Side-chain swaps in a minibinder against an actinomycete ATP/GTP-binding protein

The target, an ATP/GTP-binding protein from Actinomycetes (possibly a single domain): MAHDQLRLPSPQIEANPEGDQLVGLPTWLWLDDGAWGPVSAVASVPGVSVRAVARPARVEWAMGDGSTVRCDGPGTPYGSAGKSRTPGGPQGESPDCGHTYRTSSAGQRSSAFPVSATVHWAVTWAGAGESGVFPGLTTTSYAAFRVAESQALNNEG

The starting minibinder, 65 residues long: PSKKTLKAAFLAYLALQEAAAQFEKELIEASGPDIDFEPIQFTEEEKVEKVKEAFKKLGLEYSDN

The binder's first helix lies along the target's strands and neighbouring loops. Its beginning meets target Val45, Val48, Val50 and Trp125, its middle covers target Ala41, Ala52, Phe134 and Leu137, and its far end reaches target Arg7, Ser10 and Tyr142. All structures and binding outcomes here are computed, with none measured in an experiment.

Each mutant is compared with the reference, meaning the best design so far, beginning with the starting sequence. Swaps are always in the binder.

1. T5W+A9I replaces Thr5, which rests on target Val48, Trp125 and Glu130, and Ala9, which meets target Trp125 and Phe134. Should this mutant be considered a downgrade? Prediction: Yes, a large one. No reliable pose emerges. Both new side chains are bulkier, so crowding near target Trp125 is plausible, though neither swap can be blamed alone.

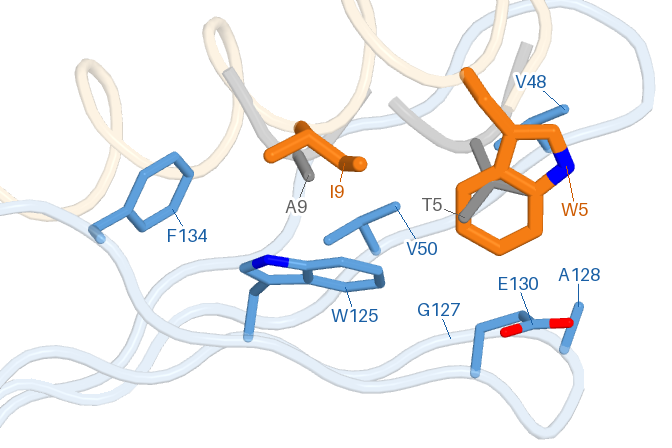
T5W+A9I near target Val48, Trp125, Glu130 and Phe134, with old side chains gray, new ones orange and target residues blue. In every panel, a dashed line is a polar contact in that particular model; the text follows the consensus of the predictions, so the two can differ.

2. S2G+E26V replaces Ser2, which grazes target Glu130, and Glu26, which forms a salt bridge with target Arg7. Does the mutant retain less predicted affinity than the reference? Prediction: Yes, it retains less. Its placement is uncertain. Valine cannot form the salt bridge and glycine loosens the backbone, and either could contribute.

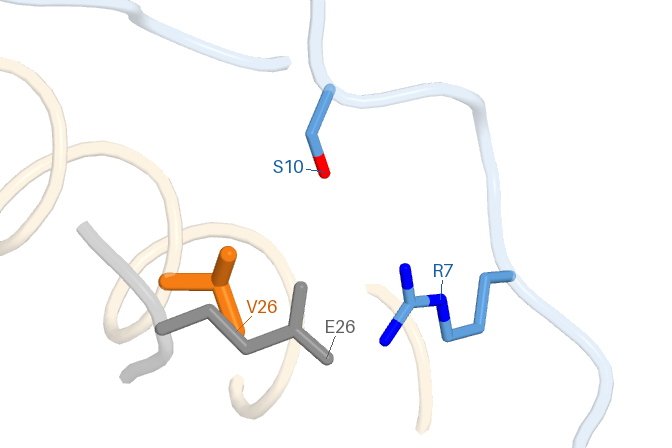
E26V near target Arg7 and Ser10, with the mutant laid onto the earlier design's pose.

3. K7A shortens a lysine that lies against target Val45. Is it expected to give the target a stronger partner? Prediction: No, a weaker one. Ala7 makes no lasting contact, although binder Ala12 now meets target Ala52. The hydrocarbon stem of lysine probably provides useful cover for the valine.

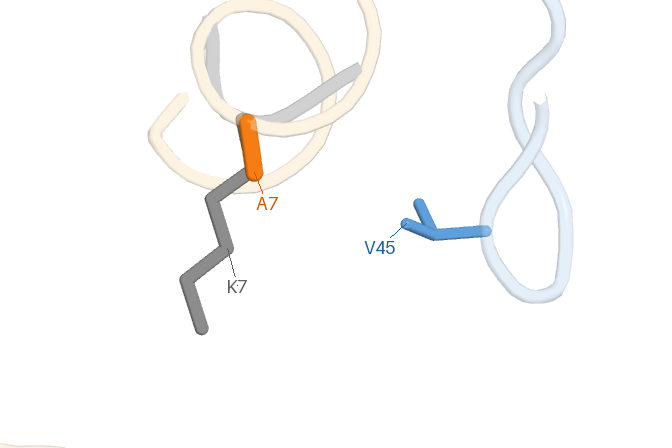
K7A beside target Val45.

4. E24N changes a glutamate that only brushes target Thr140. Does predicted binding go up, go down or stay flat? Prediction: Up, and this mutant becomes the reference. Asn24 hydrogen-bonds to the backbone of target Thr138 and Thr140. Binder Leu16 trades target Val53 for Leu6, and binder Ala20 leaves target Leu8. An amide can both donate and accept hydrogen bonds, which likely suits exposed strand backbone better than a carboxylate does.

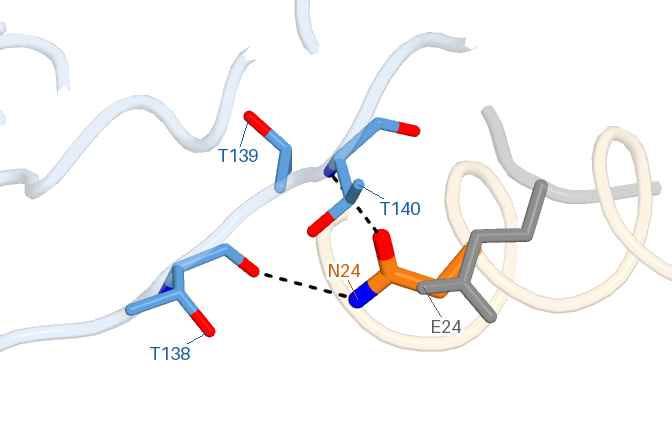
E24N beside target Thr138, Thr139 and Thr140.

5. A12Q enlarges an alanine in light contact with target Ala41, Val42, Ala43, Val50 and Ala52. Is this a downgrade from the reference? Prediction: Yes, a severe one. The binder can no longer be placed with confidence. Position 12 faces a close, nonpolar surface that probably has no room for a long polar side chain.

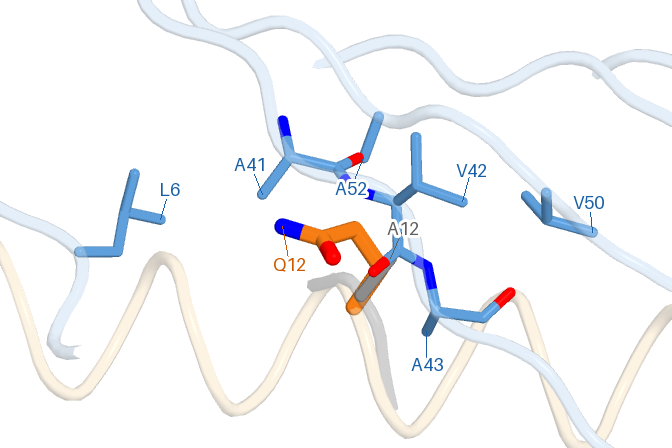
A12Q among target Ala41, Val42, Ala43, Val50 and Ala52.

6. K4S+A8L replaces Lys4, which lies on target Val45 and Val48 and hydrogen-bonds to the Pro46 backbone, and Ala8, which meets target Val45 and Val50. Is less affinity expected? Prediction: Yes, far less. Leu8 adds target Ala43, Ser44 and Val48, but Ser4 has no stable contact, and binder Thr5 and Lys7 lose target Val48 and Val45, respectively. The missing lysine, a wedging effect of leucine, or both may be responsible.

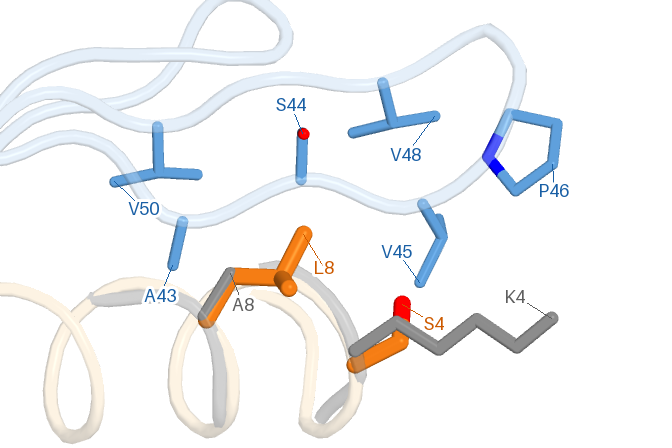
K4S+A8L near target Ala43, Val45, Pro46, Val48 and Val50.

7. L16F alters a leucine seated among target Leu6, Val39, Ser40, Ala41, Ala52 and Ala54. Does the target get a stronger modelled partner? Prediction: No, a weaker one. Phe16 keeps those neighbours and adds target Val53, Val123 and Leu137. The contacts do not explain the decline, though a rigid ring may fit less comfortably than leucine.

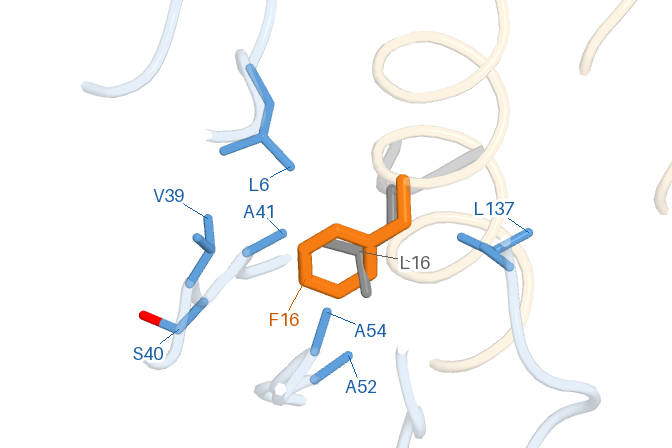
L16F among target Leu6, Val39, Ala41, Ala52, Ala54 and Leu137.

8. L11E puts a charge where leucine skims target Ala43 and Val45. Up, down or flat: how does computed binding respond? Prediction: Down. Glu11 skims only Ala43. Elsewhere, gains such as binder Leu6 on target Trp125 come with losses, including the hydrogen bond from binder Thr5 to target Glu130. A carboxylate may be poorly suited to this nonpolar rim.

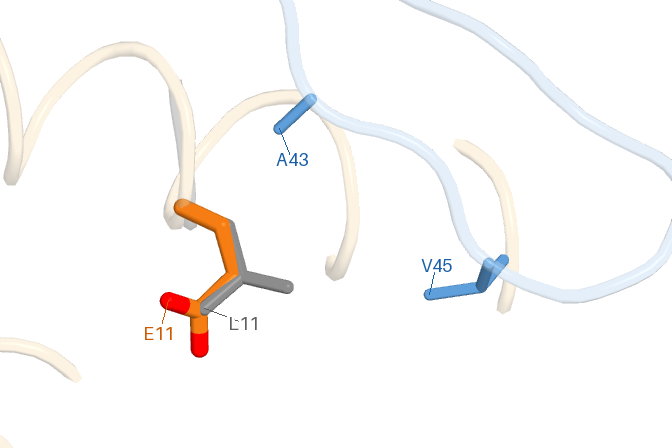
L11E beside target Ala43 and Val45.

9. F23K replaces a ring that rests on target Pro9, Ser10, Pro11, Thr139 and Thr140. Should it count as a downgrade? Prediction: No, an upgrade, and it joins E24N in the reference. Lys23 lies along target Leu8, Pro9, Ser10 and Thr139, hydrogen-bonding to Ser10 and the Leu8 backbone. Binder Asn24 and Leu27 gain packing, while binder Ala19 loses some. The new bonds seem to outweigh any repulsion from nearby target Arg7.

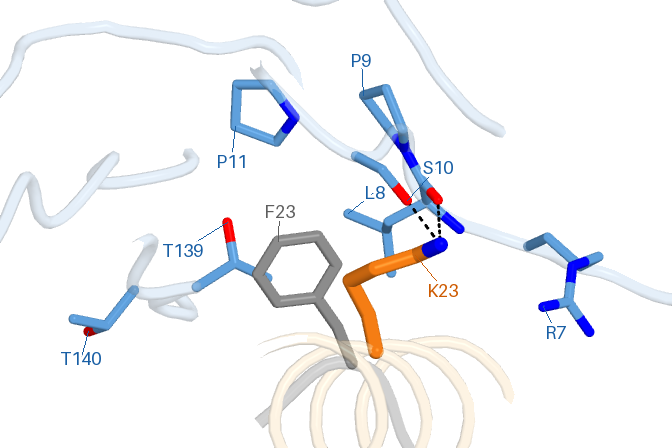
F23K near target Arg7, Leu8, Pro9, Ser10 and Thr139.

10. A9L enlarges the alanine against target Trp125 and Phe134. Does the mutant keep less predicted affinity than the reference? Prediction: Yes, much less. Leu9 keeps both rings and reaches target Val50, but the binder shifts, and its Pro1 loses target Trp125 and Glu130. A small residue probably lets the helix sit close, which also fits the result for T5W+A9I.

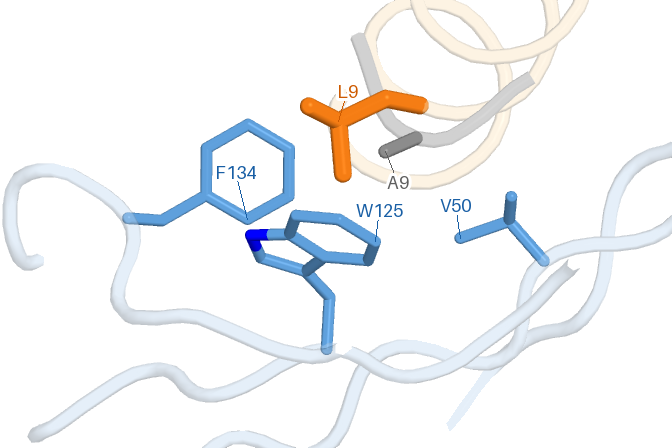
A9L beside target Val50, Trp125 and Phe134.

11. F10Y adds a hydroxyl to a ring touching target Phe134. Is the result expected to be a stronger partner? Prediction: No, an equivalent one, so the reference stands. Tyr10 keeps the contact, while binder Leu27 loses target Ser10. The hydroxyl apparently adds little to the ring packing.

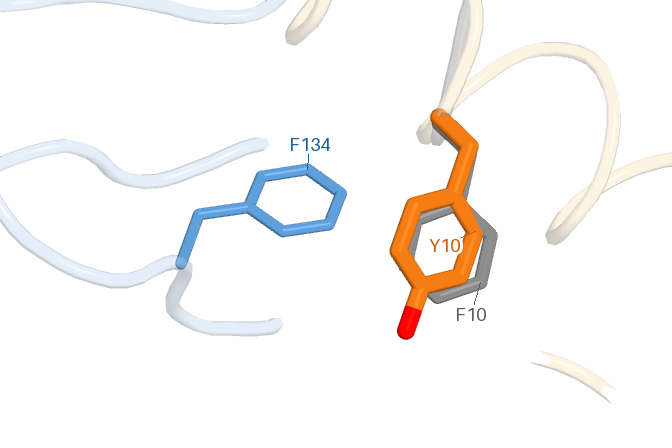
F10Y beside target Phe134.

12. A21S+S63D changes Ala21 in the first helix and Ser63 in the binder's tail, neither in regular contact with the target. Is predicted binding up, down or flat? Prediction: Up, and both swaps enter the reference. Neither new residue engages the target steadily, so the contacts leave the gain unexplained, and it cannot be assigned to either swap.

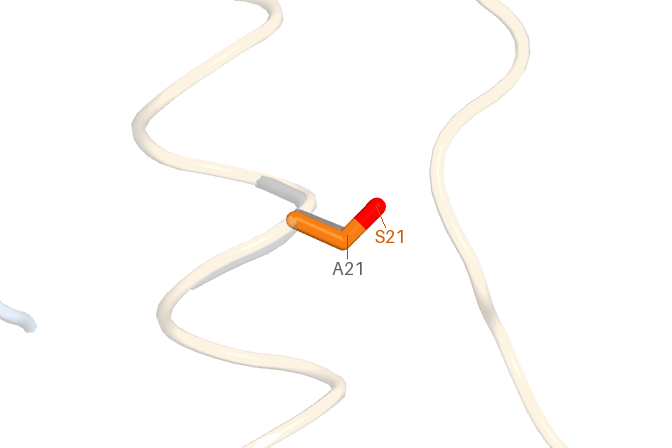
A21S, with no target residue close enough to be drawn.

13. Y13D+K23R replaces Tyr13, which nestles against target Val123, Phe134, Pro135 and Leu137 and hydrogen-bonds to the Pro135 backbone, and Lys23, which bonds to target Leu8 and Ser10. Is the pair a downgrade? Prediction: Yes, a major one. The binder moves, with Asp13 keeping only Phe134 and Arg23 bonding to the backbone of target Gly34 and Pro38. Both sets of original contacts are disrupted, so either swap could be costly.

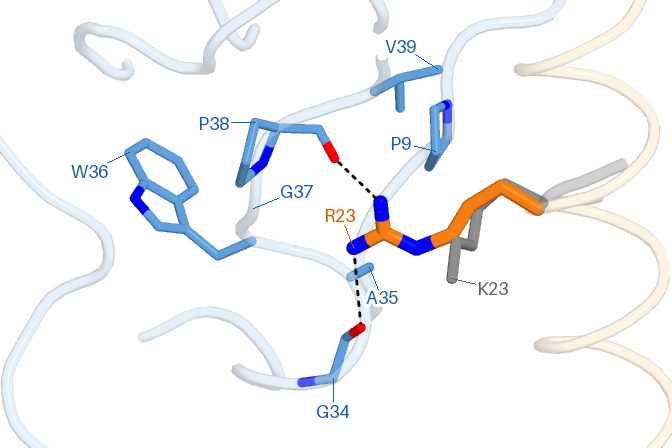
K23R near target Pro9, Gly34, Ala35 and Pro38, with the old binder laid onto the new pose.

14. Y13E changes only that tyrosine, with its contacts to target Val123, Phe134, Pro135 and Leu137. Does less computed affinity remain? Prediction: Yes, far less. Glu13 merely grazes Phe134, and the binder adopts a different pose. This hydrophobic patch likely needs the ring and tolerates charge poorly.

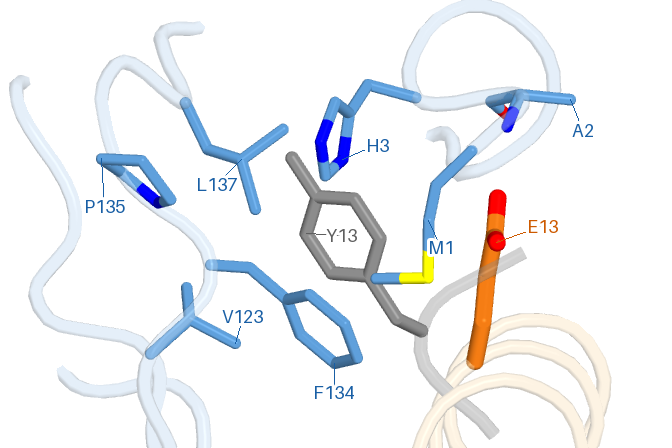
Y13E with target Met1, Ala2, His3, Val123, Phe134, Pro135 and Leu137.

15. F10Y returns at the contact with target Phe134, now in a reference carrying A21S+S63D. Does it make a stronger predicted partner here? Prediction: No, an equivalent one, and it is not kept. Tyr10 stays on Phe134, and binder Ala9 picks up target Val50. Either ring appears to serve.

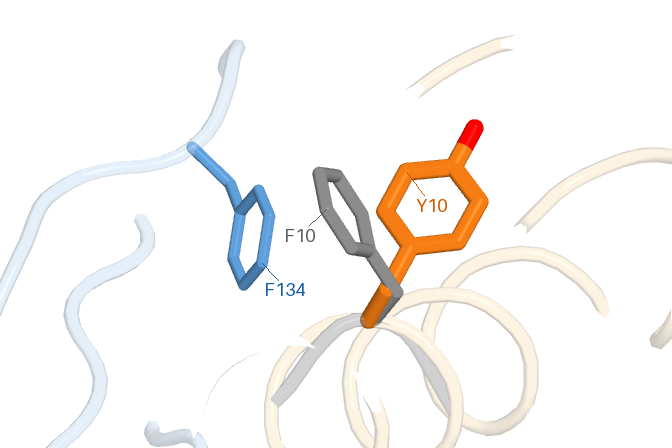
F10Y next to target Phe134.

16. Y13W puts a larger aromatic in place of the tyrosine that touches target Val123, Phe134 and Leu137 and bonds to Pro135. Does modelled binding move up, move down or stay flat? Prediction: Down. Trp13 keeps Phe134 and Leu137 but loses Val123 and Pro135, hydrogen bond included, and the pose shifts. The decline is milder than with glutamate, suggesting that a ring helps but tyrosine's shape and hydroxyl matter too.

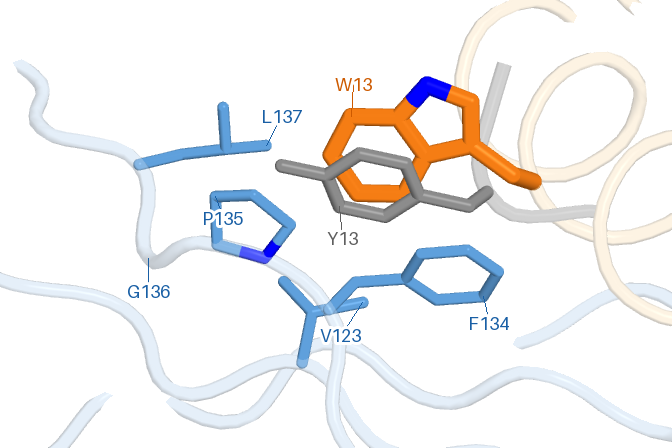
Y13W among target Val123, Phe134, Pro135 and Leu137.

17. P33L changes a loop proline resting on target Tyr142. Should this be rated a downgrade? Prediction: No, essentially a lateral move, and the reference is unchanged. Leu33 holds the same contact, and binder Ile35 joins it. This peripheral site seems to accept either nonpolar side chain.

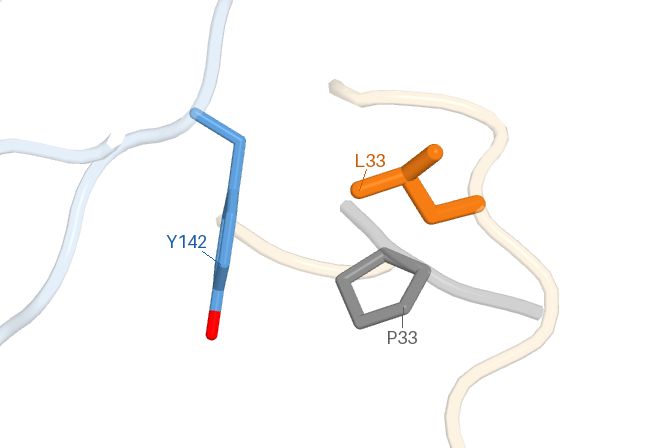
P33L beside target Tyr142.

18. K4T shortens the lysine that spans target Val45 and Val48 and bonds to the Pro46 backbone. Is the mutant expected to hold less affinity? Prediction: Yes, it holds less. Thr4 touches only Val48. It probably lacks the reach for the other contacts, as serine does in K4S+A8L.

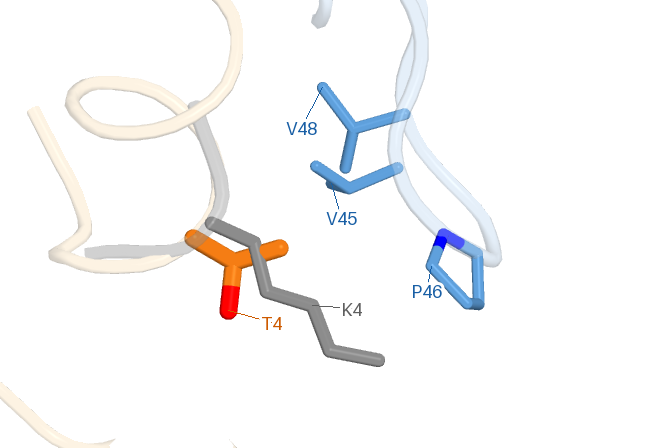
K4T near target Val45, Pro46 and Val48.

19. L6N+E44R replaces binder Leu6, which lightly touches target Trp125, and Glu44, a second-helix residue with no persistent target contact. Does the target gain a stronger predicted partner? Prediction: No, a much weaker one. There is no dependable pose, and the sparse original contacts do not explain so large a loss. Either swap might disturb the binder's own fold.

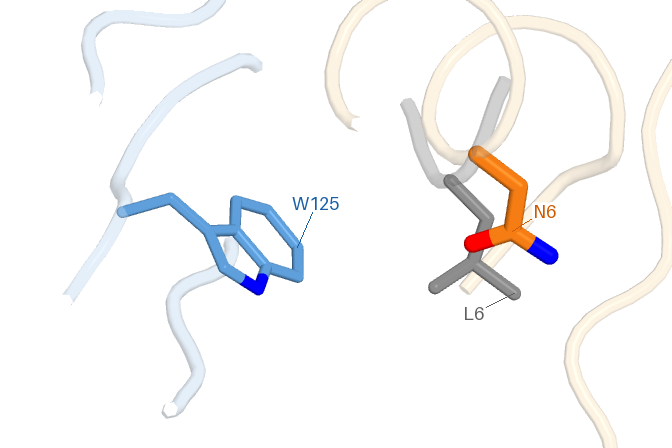
L6N beside target Trp125.

The best design carries A21S+F23K+E24N+S63D. It has a confidently modelled interface and is predicted to bind far better than the starting design.

Its sequence: PSKKTLKAAFLAYLALQEAASQKNKELIEASGPDIDFEPIQFTEEEKVEKVKEAFKKLGLEYDDN

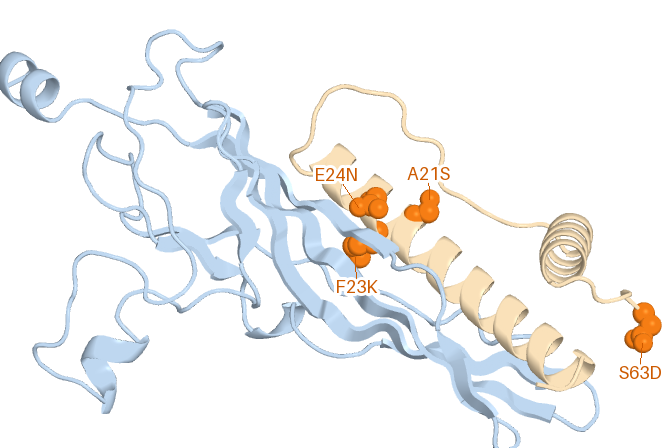
The whole final complex, with the target pale blue, the binder pale orange and the side chains that differ from the start as orange spheres.

The predictions favor a long helix that lies close against the target's nonpolar surface. That means alanine at binder positions 9 and 12, and possibly at 8, which is enlarged only alongside another swap. Tyr13 appears to anchor the middle through ring packing and a hydrogen bond to the target's Pro135 backbone, and leucine is preferred to phenylalanine at binder position 16. Near target Val45, the predictions favor the long side chains of binder Lys4 and Lys7, and leucine over glutamate at position 11.

At the far end of the helix, they favor polar side chains that reach the target's backbone: binder Lys23 for target Leu8, and binder Asn24 for target Thr138 and Thr140. The salt bridge from binder Glu26 to target Arg7 may be worth keeping, though it is never tested alone. Binder Ser21 and Asp63 are favored as a pair for reasons the contacts do not show, while position 10 accepts phenylalanine or tyrosine and position 33 proline or leucine.

The changes to avoid, by these predictions, are added bulk where the helix sits closest, acidic residues against hydrophobic patches, and shorter replacements for the lysines beside target Val45.